The nanobody covered a mostly helical patch on a bacterial HPr family phosphocarrier protein, where exposed hydrophobic side chains lay among positively charged ones.

Target sequence: MQTITYKITDPRGIHARPAGQLVKLISGYKSSCKMGKADQLIDGKRLLLVMKLAIQQGEEMVLQFDGPDEVEAAEAAKQFLQANL

Starting nanobody: EVQLVESGGGLVEAGGSLRLSCVASGLLLEFVDVAWFRQVPGQEREFVSHIRQRDGTTYYADSVKGRFTISRDNAKNAMYLQMNELKPDDTAVYYCAAVEVGAPNPEVPSDDNFWGQGTQVTVSS

The predicted pose of the binder on its target:
């Protein structure tokens, strides 16, 4: 299992286009993904659940990847978050 | 905040046509399946039509096939329902919905969906 913690810097938090792009990226990997705030993780391949988290600027998001490509998935998600959120 | 807002409902004579619109904000419809449902008071929401996000395939309830056409415009972040040859039995509140890609039962109403507020369609005989 690979775990990422990332603090959102975008003033809009997790919002429409980057959220859709992130979930699409994650869905291309075989590993399962859980994401959200540390005490409330949801399926990170489910865009509507991700949008309902309403993660804001300055909040920390946790992502957990578990599966055969978990290292690659975690690295891709980390790079996406750093570049876009 | 995600919002879906329907418009275009109204009163129309049987045999007439209406075009419903639904504009989304806070969510891009290009990343989800889009659907229309309808509800008669005292009944559950009924599936009307659905566009699958992946390939744009359209699905229709048997009661509306050949009369209704679902579409979307990703540039306007909107979905539409063209309703032709309207019948009194089409009278209902119509709801647009954003539906998760790969949802196991996209034709069943779900609290996981984002829903619009509804627009009334009334077909007089």
């Amino acid at each position: 299992m690979q775990t990422i913690t990332y603090k959102i810097t975008d003033p809009r938090g997790i919002h429409a286009r980057p959220a859709g792009q992130l979930v699409k990226l994650i869905s291309g990997y075989k590993s399962s993904c859980k994401m959200g705030k540390a005490d409330q993780l949801i399926d990170g391949k489910r865009l509507l659940l991700v949008m309902k988290l309403a993660i804001q600027q300055g909040e920390e998001m946790v992502l957990q990847f578990d599966g055969p490509d978990e290292v690659e998935a975690a690295e891709a998600a980390k790079q996406f978050l750093q570049a876009n959120l | 905040e995600v919002q879906l807002v329907e418009s275009g409902g109204g009163l129309v004579e049987a045999g007439g046509s209406l075009r419903l619109s639904c504009v989304a904000s806070g969510l891009l419809l290009e990343f989800v399946d889009v659907a229309w449902f309808r509800q008669v008071p005292g009944q559950e929401r009924e599936f009307v039509s659905h566009i699958r996000q992946r390939d744009g395939t359209t699905y229709y309830a048997d009661s509306v096939k050949g009369r209704f056409t679902i579409s979307r415009d990703n540039a306007k972040n909107a979905m539409y329902l063209q309703m032709n040859e309207l019948k009194p039995d089409d009278t209902a509140v119509y709801y647009c919905a954003a539906v998760e890609v790969g949802a196991p039962n996209p034709e069943v109403p779900s609290d996981d969906n984002f829903w619009g507020q509804g627009t009334q369609v009334t077909v007089s005989s």

Residues were numbered sequentially along each chain, with no antibody numbering scheme. All structures and outcomes came from computation, and none was measured by experiment.

One side of the target patch held Ala16, Arg17, Gly20, Gln21 and Lys24. The other ran from the loop residues Lys45 and Arg46 into a helix bearing Leu47, Leu48 and Met51. The starting binder spanned both sides with CDR1, reached the second with CDR3, and rested framework Val2 against target Met51. It served as the first lead, and each candidate was built on the current lead and compared with it.

G26V + L28R made the modelled interaction much weaker, and no reliable pose emerged. In CDR1, Gly26 had only grazed target Ala16 and Met51, while Leu28 had lain against Ala16 and Arg17. An arginine there may have been repelled by target Arg17, though the valine could also have strained the loop.

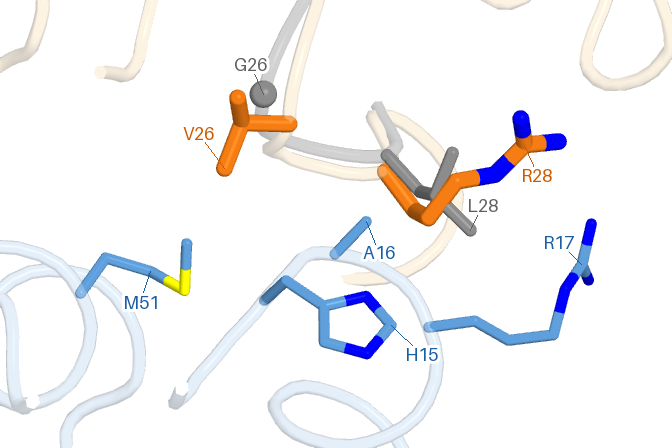
G26V + L28R near target His15, Ala16, Arg17 and Met51, with old side chains gray, new ones orange and target residues blue. Dashes in these pictures mark polar contacts in a single prediction; only those that persist from model to model count as bonds in the text.

With L27I + E100D, the modelled interaction got stronger. In CDR1, Ile27 lay against target Leu47 and Met51, where the leucine had met Leu47 and Leu48. In CDR3, Asp100 gave up some packing with target Leu47 but kept the glutamate's salt bridge to Arg46 and its hydrogen bonds to the backbone of Leu47 and Leu48. A short acidic side chain is well suited to the free backbone amides at the start of a helix, although neither replacement was tested alone. Both entered the lead.

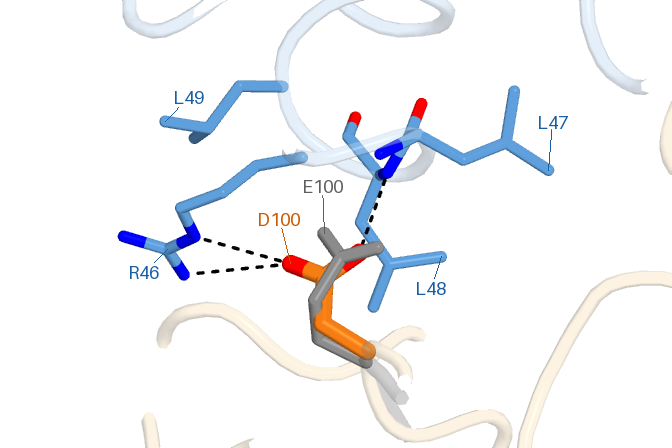
E100D beside target Arg46, Leu47, Leu48 and Leu49.

G26Q + F114K also strengthened the modelled interaction. Gln26 stayed as peripheral as the glycine. In CDR3, Lys114 retained the phenylalanine's contact with target Leu48 but let go of Met51 and Lys52, and binder Asp112 lost its backbone hydrogen bond to Lys52. Meanwhile, binder Ile27 moved from target Met51 to Leu48, and binder Val32 settled against Leu47. Better seating of CDR1 around the target leucines may have outweighed the losses. The pair was carried forward.

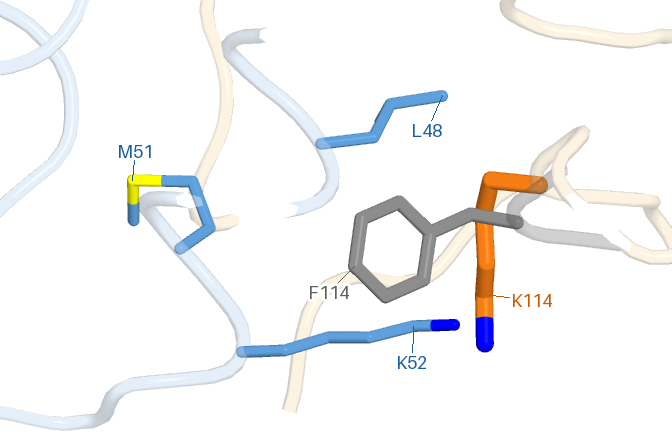
F114K with target Leu48, Met51 and Lys52.

Q26G + D100E + V101P gave a weaker modelled interaction. The restored Glu100 still hydrogen-bonded to the target backbone but here made no salt bridge to Arg46, and binder Val32 left target Leu47. Position 26 remained marginal, and neither valine nor proline at 101 held a steady contact. The missing salt bridge was a plausible cause, but since glutamate had formed it in the starting design, its surroundings probably mattered too.

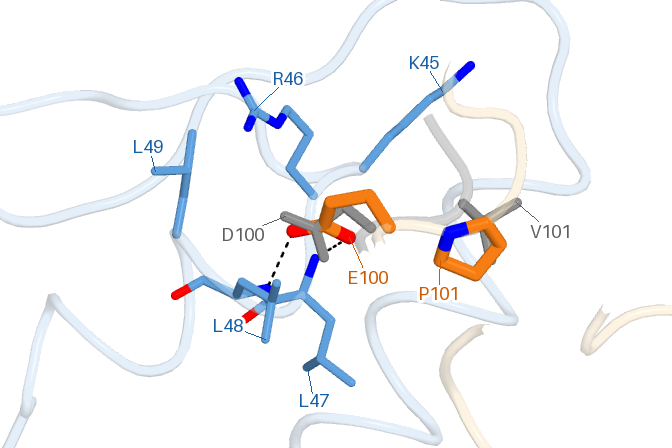
D100E + V101P near target Lys45 through Leu49.

The modelled interaction became far weaker with L28I + A98M + D100F, which yielded no trustworthy pose. Phenylalanine could reproduce neither the salt bridge nor the hydrogen bonds of Asp100. Methionine added bulk where the small Ala98 in CDR3 had met target Leu48, and isoleucine reshaped the contact with Ala16 and Arg17, so blame could not be assigned.

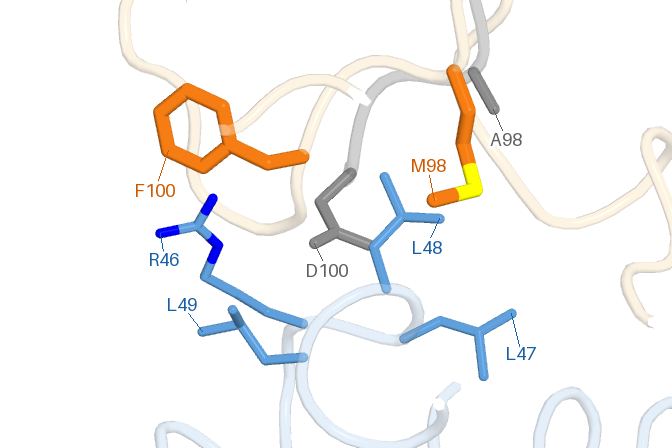
D100F + A98M laid onto the earlier pose, near target Arg46 through Leu49.

L28T + D100N + N113G likewise weakened the modelled interaction sharply and left the pose uncertain. Asparagine preserved the size of Asp100 but not the charge that paired with target Arg46. Threonine offered less hydrophobic surface to target Ala16 and Arg17 than Leu28 had, while Asn113 in CDR3 had only brushed Leu48.

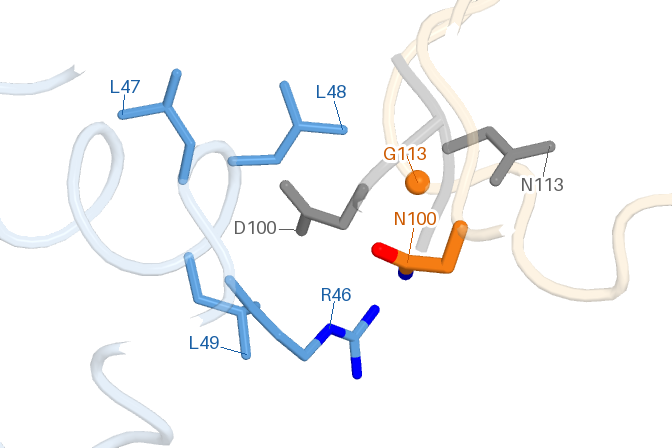
D100N + N113G laid onto the earlier pose, near target Arg46 through Leu49.

After E30M + V32F, the modelled interaction was much weaker, with no dependable placement of the binder. Methionine removed the charge through which Glu30 in CDR1 had formed a salt bridge to target Arg17. A phenylalanine may also have been too large for the space Val32 occupied beside target Leu47.

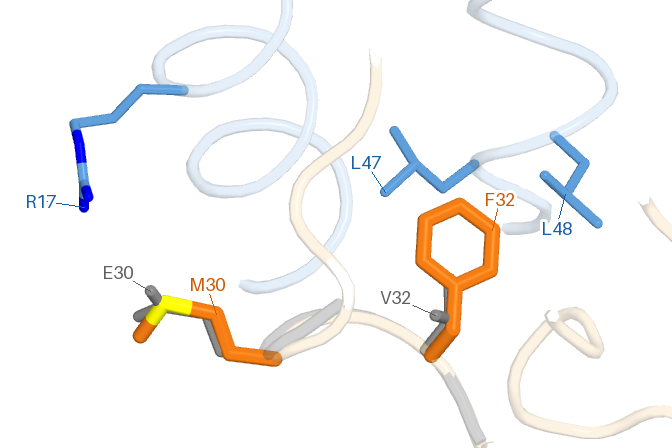
E30M + V32F laid onto the earlier pose, with target Arg17, Leu47 and Leu48.

I27L + L28A weakened the modelled interaction. Leu27 covered target Leu47 and Leu48 as the isoleucine had, but Ala28 scarcely reached Ala16 and Arg17. The clearest loss was therefore at position 28, where a methyl group apparently could not stand in for leucine against the target's alanine and the aliphatic stem of its arginine.

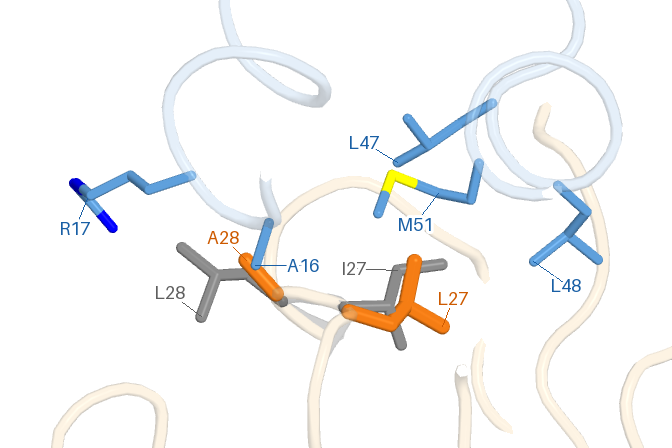
I27L + L28A with target Ala16, Arg17, Leu47, Leu48 and Met51.

T58K + V99I + A103V produced a stronger modelled interaction. Position 58 in CDR2 and position 103 in CDR3 had no lasting target contact before or after. Ile99 skimmed target Leu48 just as the valine had, and binder Val32 lost its packing with Leu47. The contacts did not explain the gain. All three replacements joined the lead.

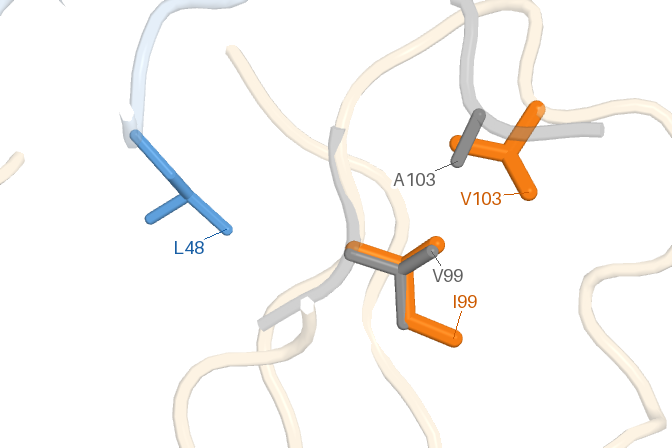
V99I + A103V with target Leu48.

F31V + D100Y left the modelled interaction far weaker and the pose unresolved. Phe31 in CDR1 had spread across target Gly20, Gln21 and Lys24, a surface that valine was probably too small to cover. Tyrosine simultaneously put a bulky neutral ring where Asp100 had paired with target Arg46.

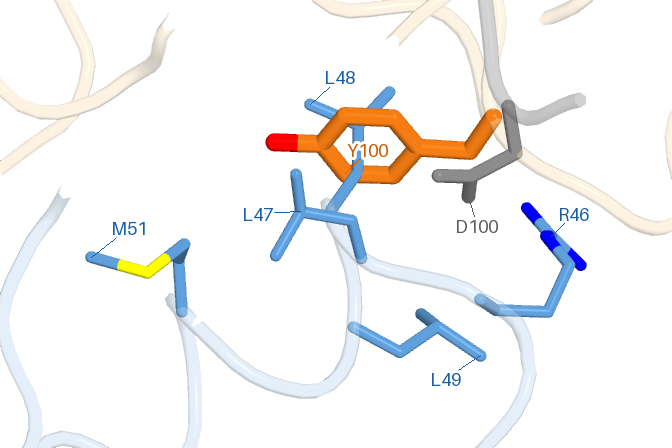
D100Y laid onto the earlier pose, near target Arg46 through Leu49 and Met51.

A large weakening of the modelled interaction followed E30W + F31S. Trp30 found no steady partner in place of the salt bridge to target Arg17. Ser31 made only glancing contact with target Gly20 and Leu47. Glycine leaves a shallow opening on a helix that a flat ring can fill, which may be why phenylalanine suited this spot.

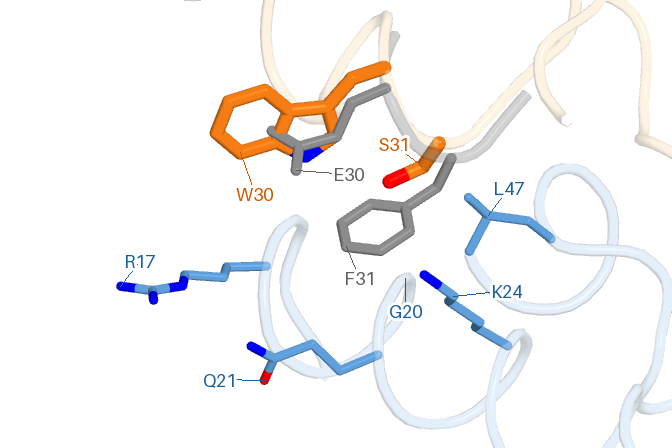
E30W + F31S with target Arg17, Gly20, Gln21, Lys24 and Leu47.

For E30W + A98V + D100L, the modelled interaction was again much weaker, and no credible pose was found. The binder lost the acids that had paired with target Arg17 and Arg46, while valine enlarged a residue that by then only grazed Leu48. Extra hydrophobic surface did not appear to compensate for the missing charges.

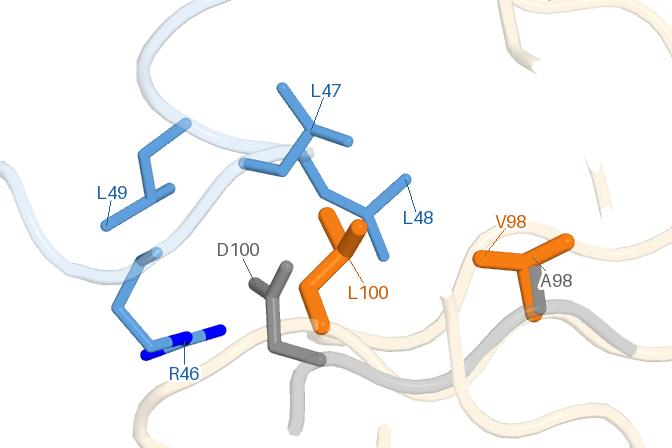
D100L + A98V laid onto the earlier pose, near target Arg46 through Leu49.

D100W + D112Y greatly weakened the modelled interaction and gave no settled pose. Asp112 in CDR3 had lain only loosely near target Arg46 and Leu48, so losing the salt bridge and hydrogen bonds of Asp100 seemed the more direct problem. Both replacements, however, removed negative charge beside a basic patch.

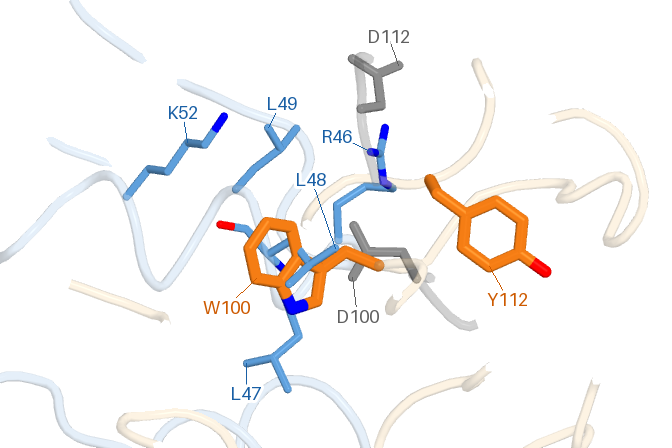
D100W + D112Y laid onto the earlier pose, near target Arg46 through Leu49 and Lys52.

The modelled interaction got weaker with I27L + V103D + K114F. Leu27 kept the isoleucine's partners, and position 103 stayed off the target. Phe114 regained target Met51 and Lys52, and binder Asp111 and Asp112 gained backbone hydrogen bonds to Lys52, but binder Phe31 slipped from target Lys24. As with the earlier F114K candidate, closer engagement of Lys52 went with the less favored design.

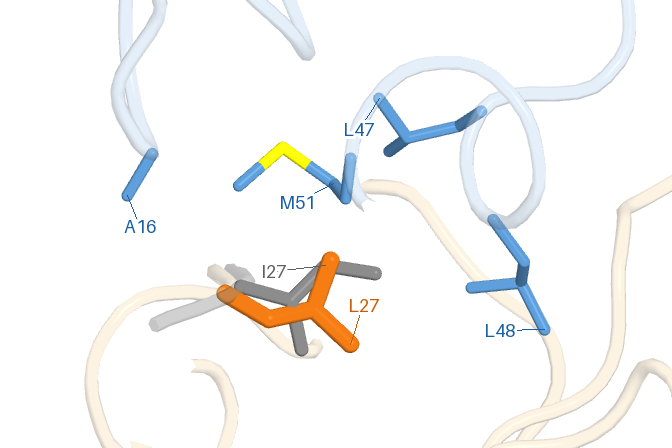
I27L with target Ala16, Leu47, Leu48 and Met51.

I27Y + D112W resulted in a far weaker modelled interaction, without a reliable pose. Ile27 had fitted against target Leu47 and Leu48, where a longer, rigid tyrosine may not have had room. Tryptophan also brought bulk and removed a charge near target Arg46, so either replacement could have been responsible.

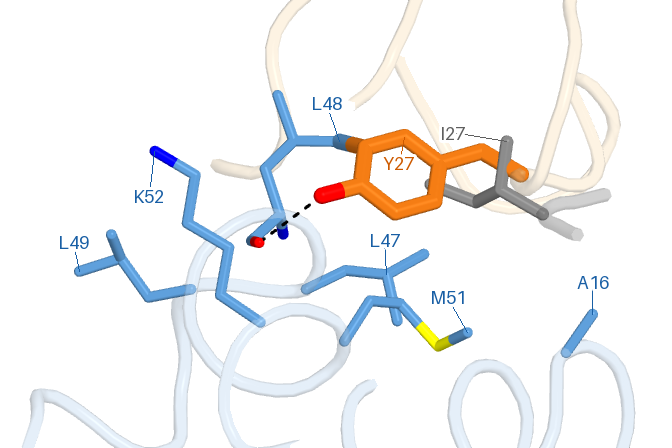
I27Y with target Ala16, Leu47, Leu48, Leu49, Met51 and Lys52.

Q26M + L28W made the modelled interaction much weaker. Trp28 still lay along target Arg17 but lost Ala16, Met26 only brushed Ala16, and binder Ile27 came away from target Leu48. The large ring may have pushed CDR1 out of position, suggesting that position 28 needed a close fit more than sheer size.

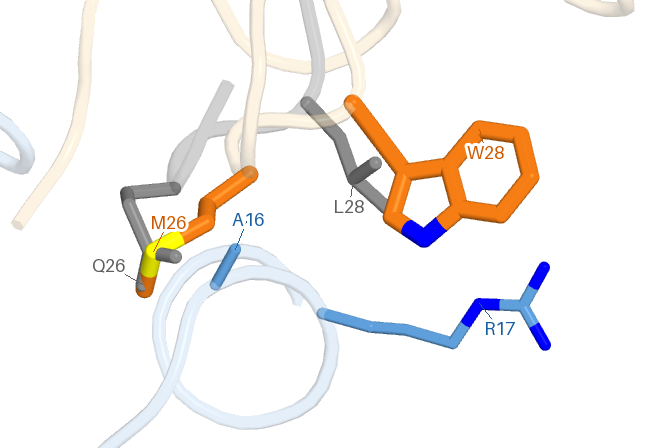
Q26M + L28W beside target Ala16 and Arg17.

With E30Y + I99M + V101W, the modelled interaction weakened markedly. Tyr30 exchanged the salt bridge to target Arg17 for a hydrogen bond to Lys24. Trp101 reached target Lys24 and Ser27, whereas the valine had just grazed Lys45, and Met99 remained marginal at Leu48. Binder Ile27 also lost target Leu48. The new contacts at the edge evidently did not repay those losses.

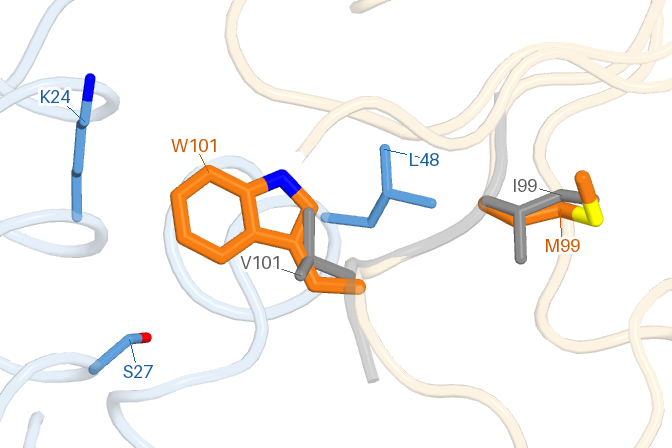
V101W + I99M with target Lys24, Ser27 and Leu48.

L28P + D100S led to a much weaker modelled interaction and an undetermined pose. Serine can accept a hydrogen bond but lacked the charge of Asp100 for target Arg46. Proline removed the leucine that had covered target Ala16 and Arg17, and may have distorted CDR1.

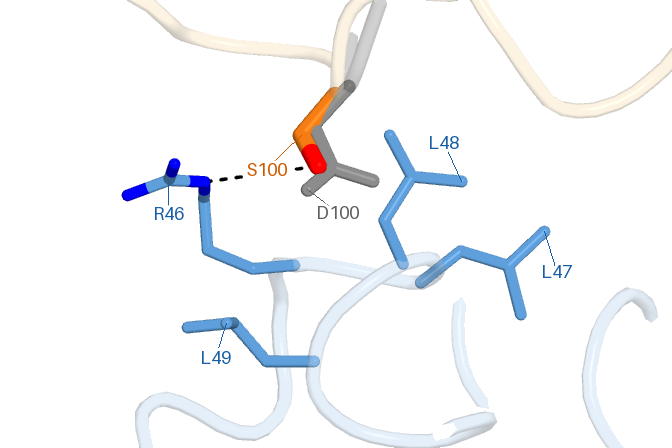
D100S near target Arg46 through Leu49.

The modelled interaction was far weaker for F31Y + I99N + D100T, which also could not be placed with confidence. Threonine eliminated the charge at position 100, tyrosine added a hydroxyl to the ring lying over target Gly20, Gln21 and Lys24, and asparagine put a polar group near Leu48. Whether tyrosine alone would have been tolerated remained open.

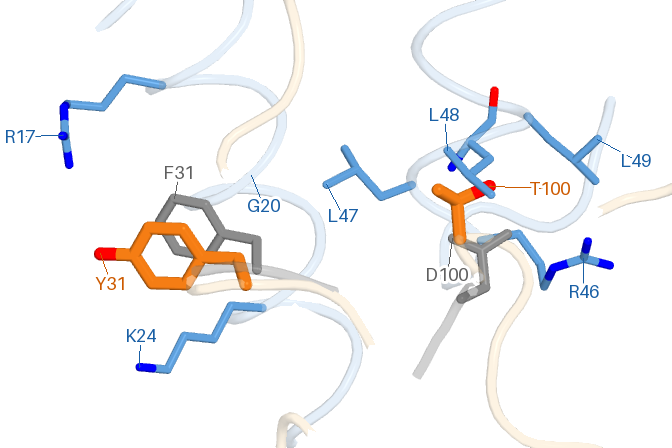
D100T + F31Y laid onto the earlier pose, with target Arg17, Gly20, Lys24 and Arg46 through Leu49.

The best design overall carried G26Q + L27I + T58K + V99I + E100D + A103V + F114K. Its modelled interaction was far stronger than that of the starting nanobody, and its interface was predicted with confidence.

Final nanobody: EVQLVESGGGLVEAGGSLRLSCVASQILLEFVDVAWFRQVPGQEREFVSHIRQRDGTKYYADSVKGRFTISRDNAKNAMYLQMNELKPDDTAVYYCAAIDVGVPNPEVPSDDNKWGQGTQVTVSS

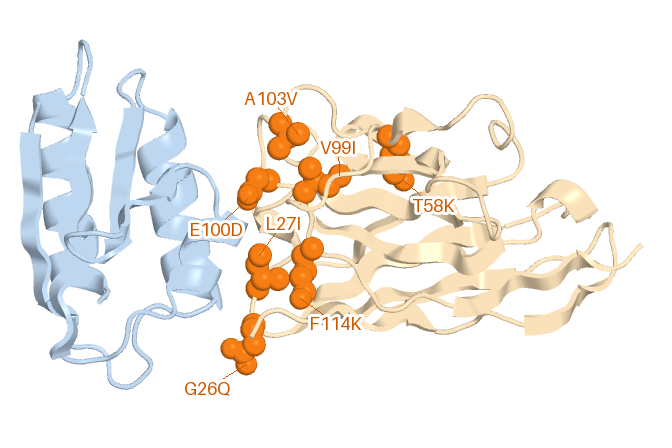
The final complex, with the target pale blue, the binder pale orange and side chains that differ from the start as orange spheres.

The predictions favored a binder that placed acids against the target's arginines and closely fitting hydrophobic side chains between them. At binder position 100, they favored aspartate, which paired with target Arg46 and hydrogen-bonded to the backbone of Leu47 and Leu48. At position 30, they favored glutamate facing Arg17. Every candidate that neutralized either position fared far worse, although each also carried other replacements.

The favored packing came from binder Ile27 on target Leu47 and Leu48, Leu28 on Ala16 and Arg17, and Phe31 across Gly20, Gln21 and Lys24. Binder Val2 on target Met51 and Lys114 on Leu48 completed the interface. The predictions argued against losing either acid, shrinking Leu28 or Phe31, crowding positions 27, 28 or 32 with aromatic rings, and pursuing contacts with target Lys52 or Ser27 at the expense of the CDR1 fit.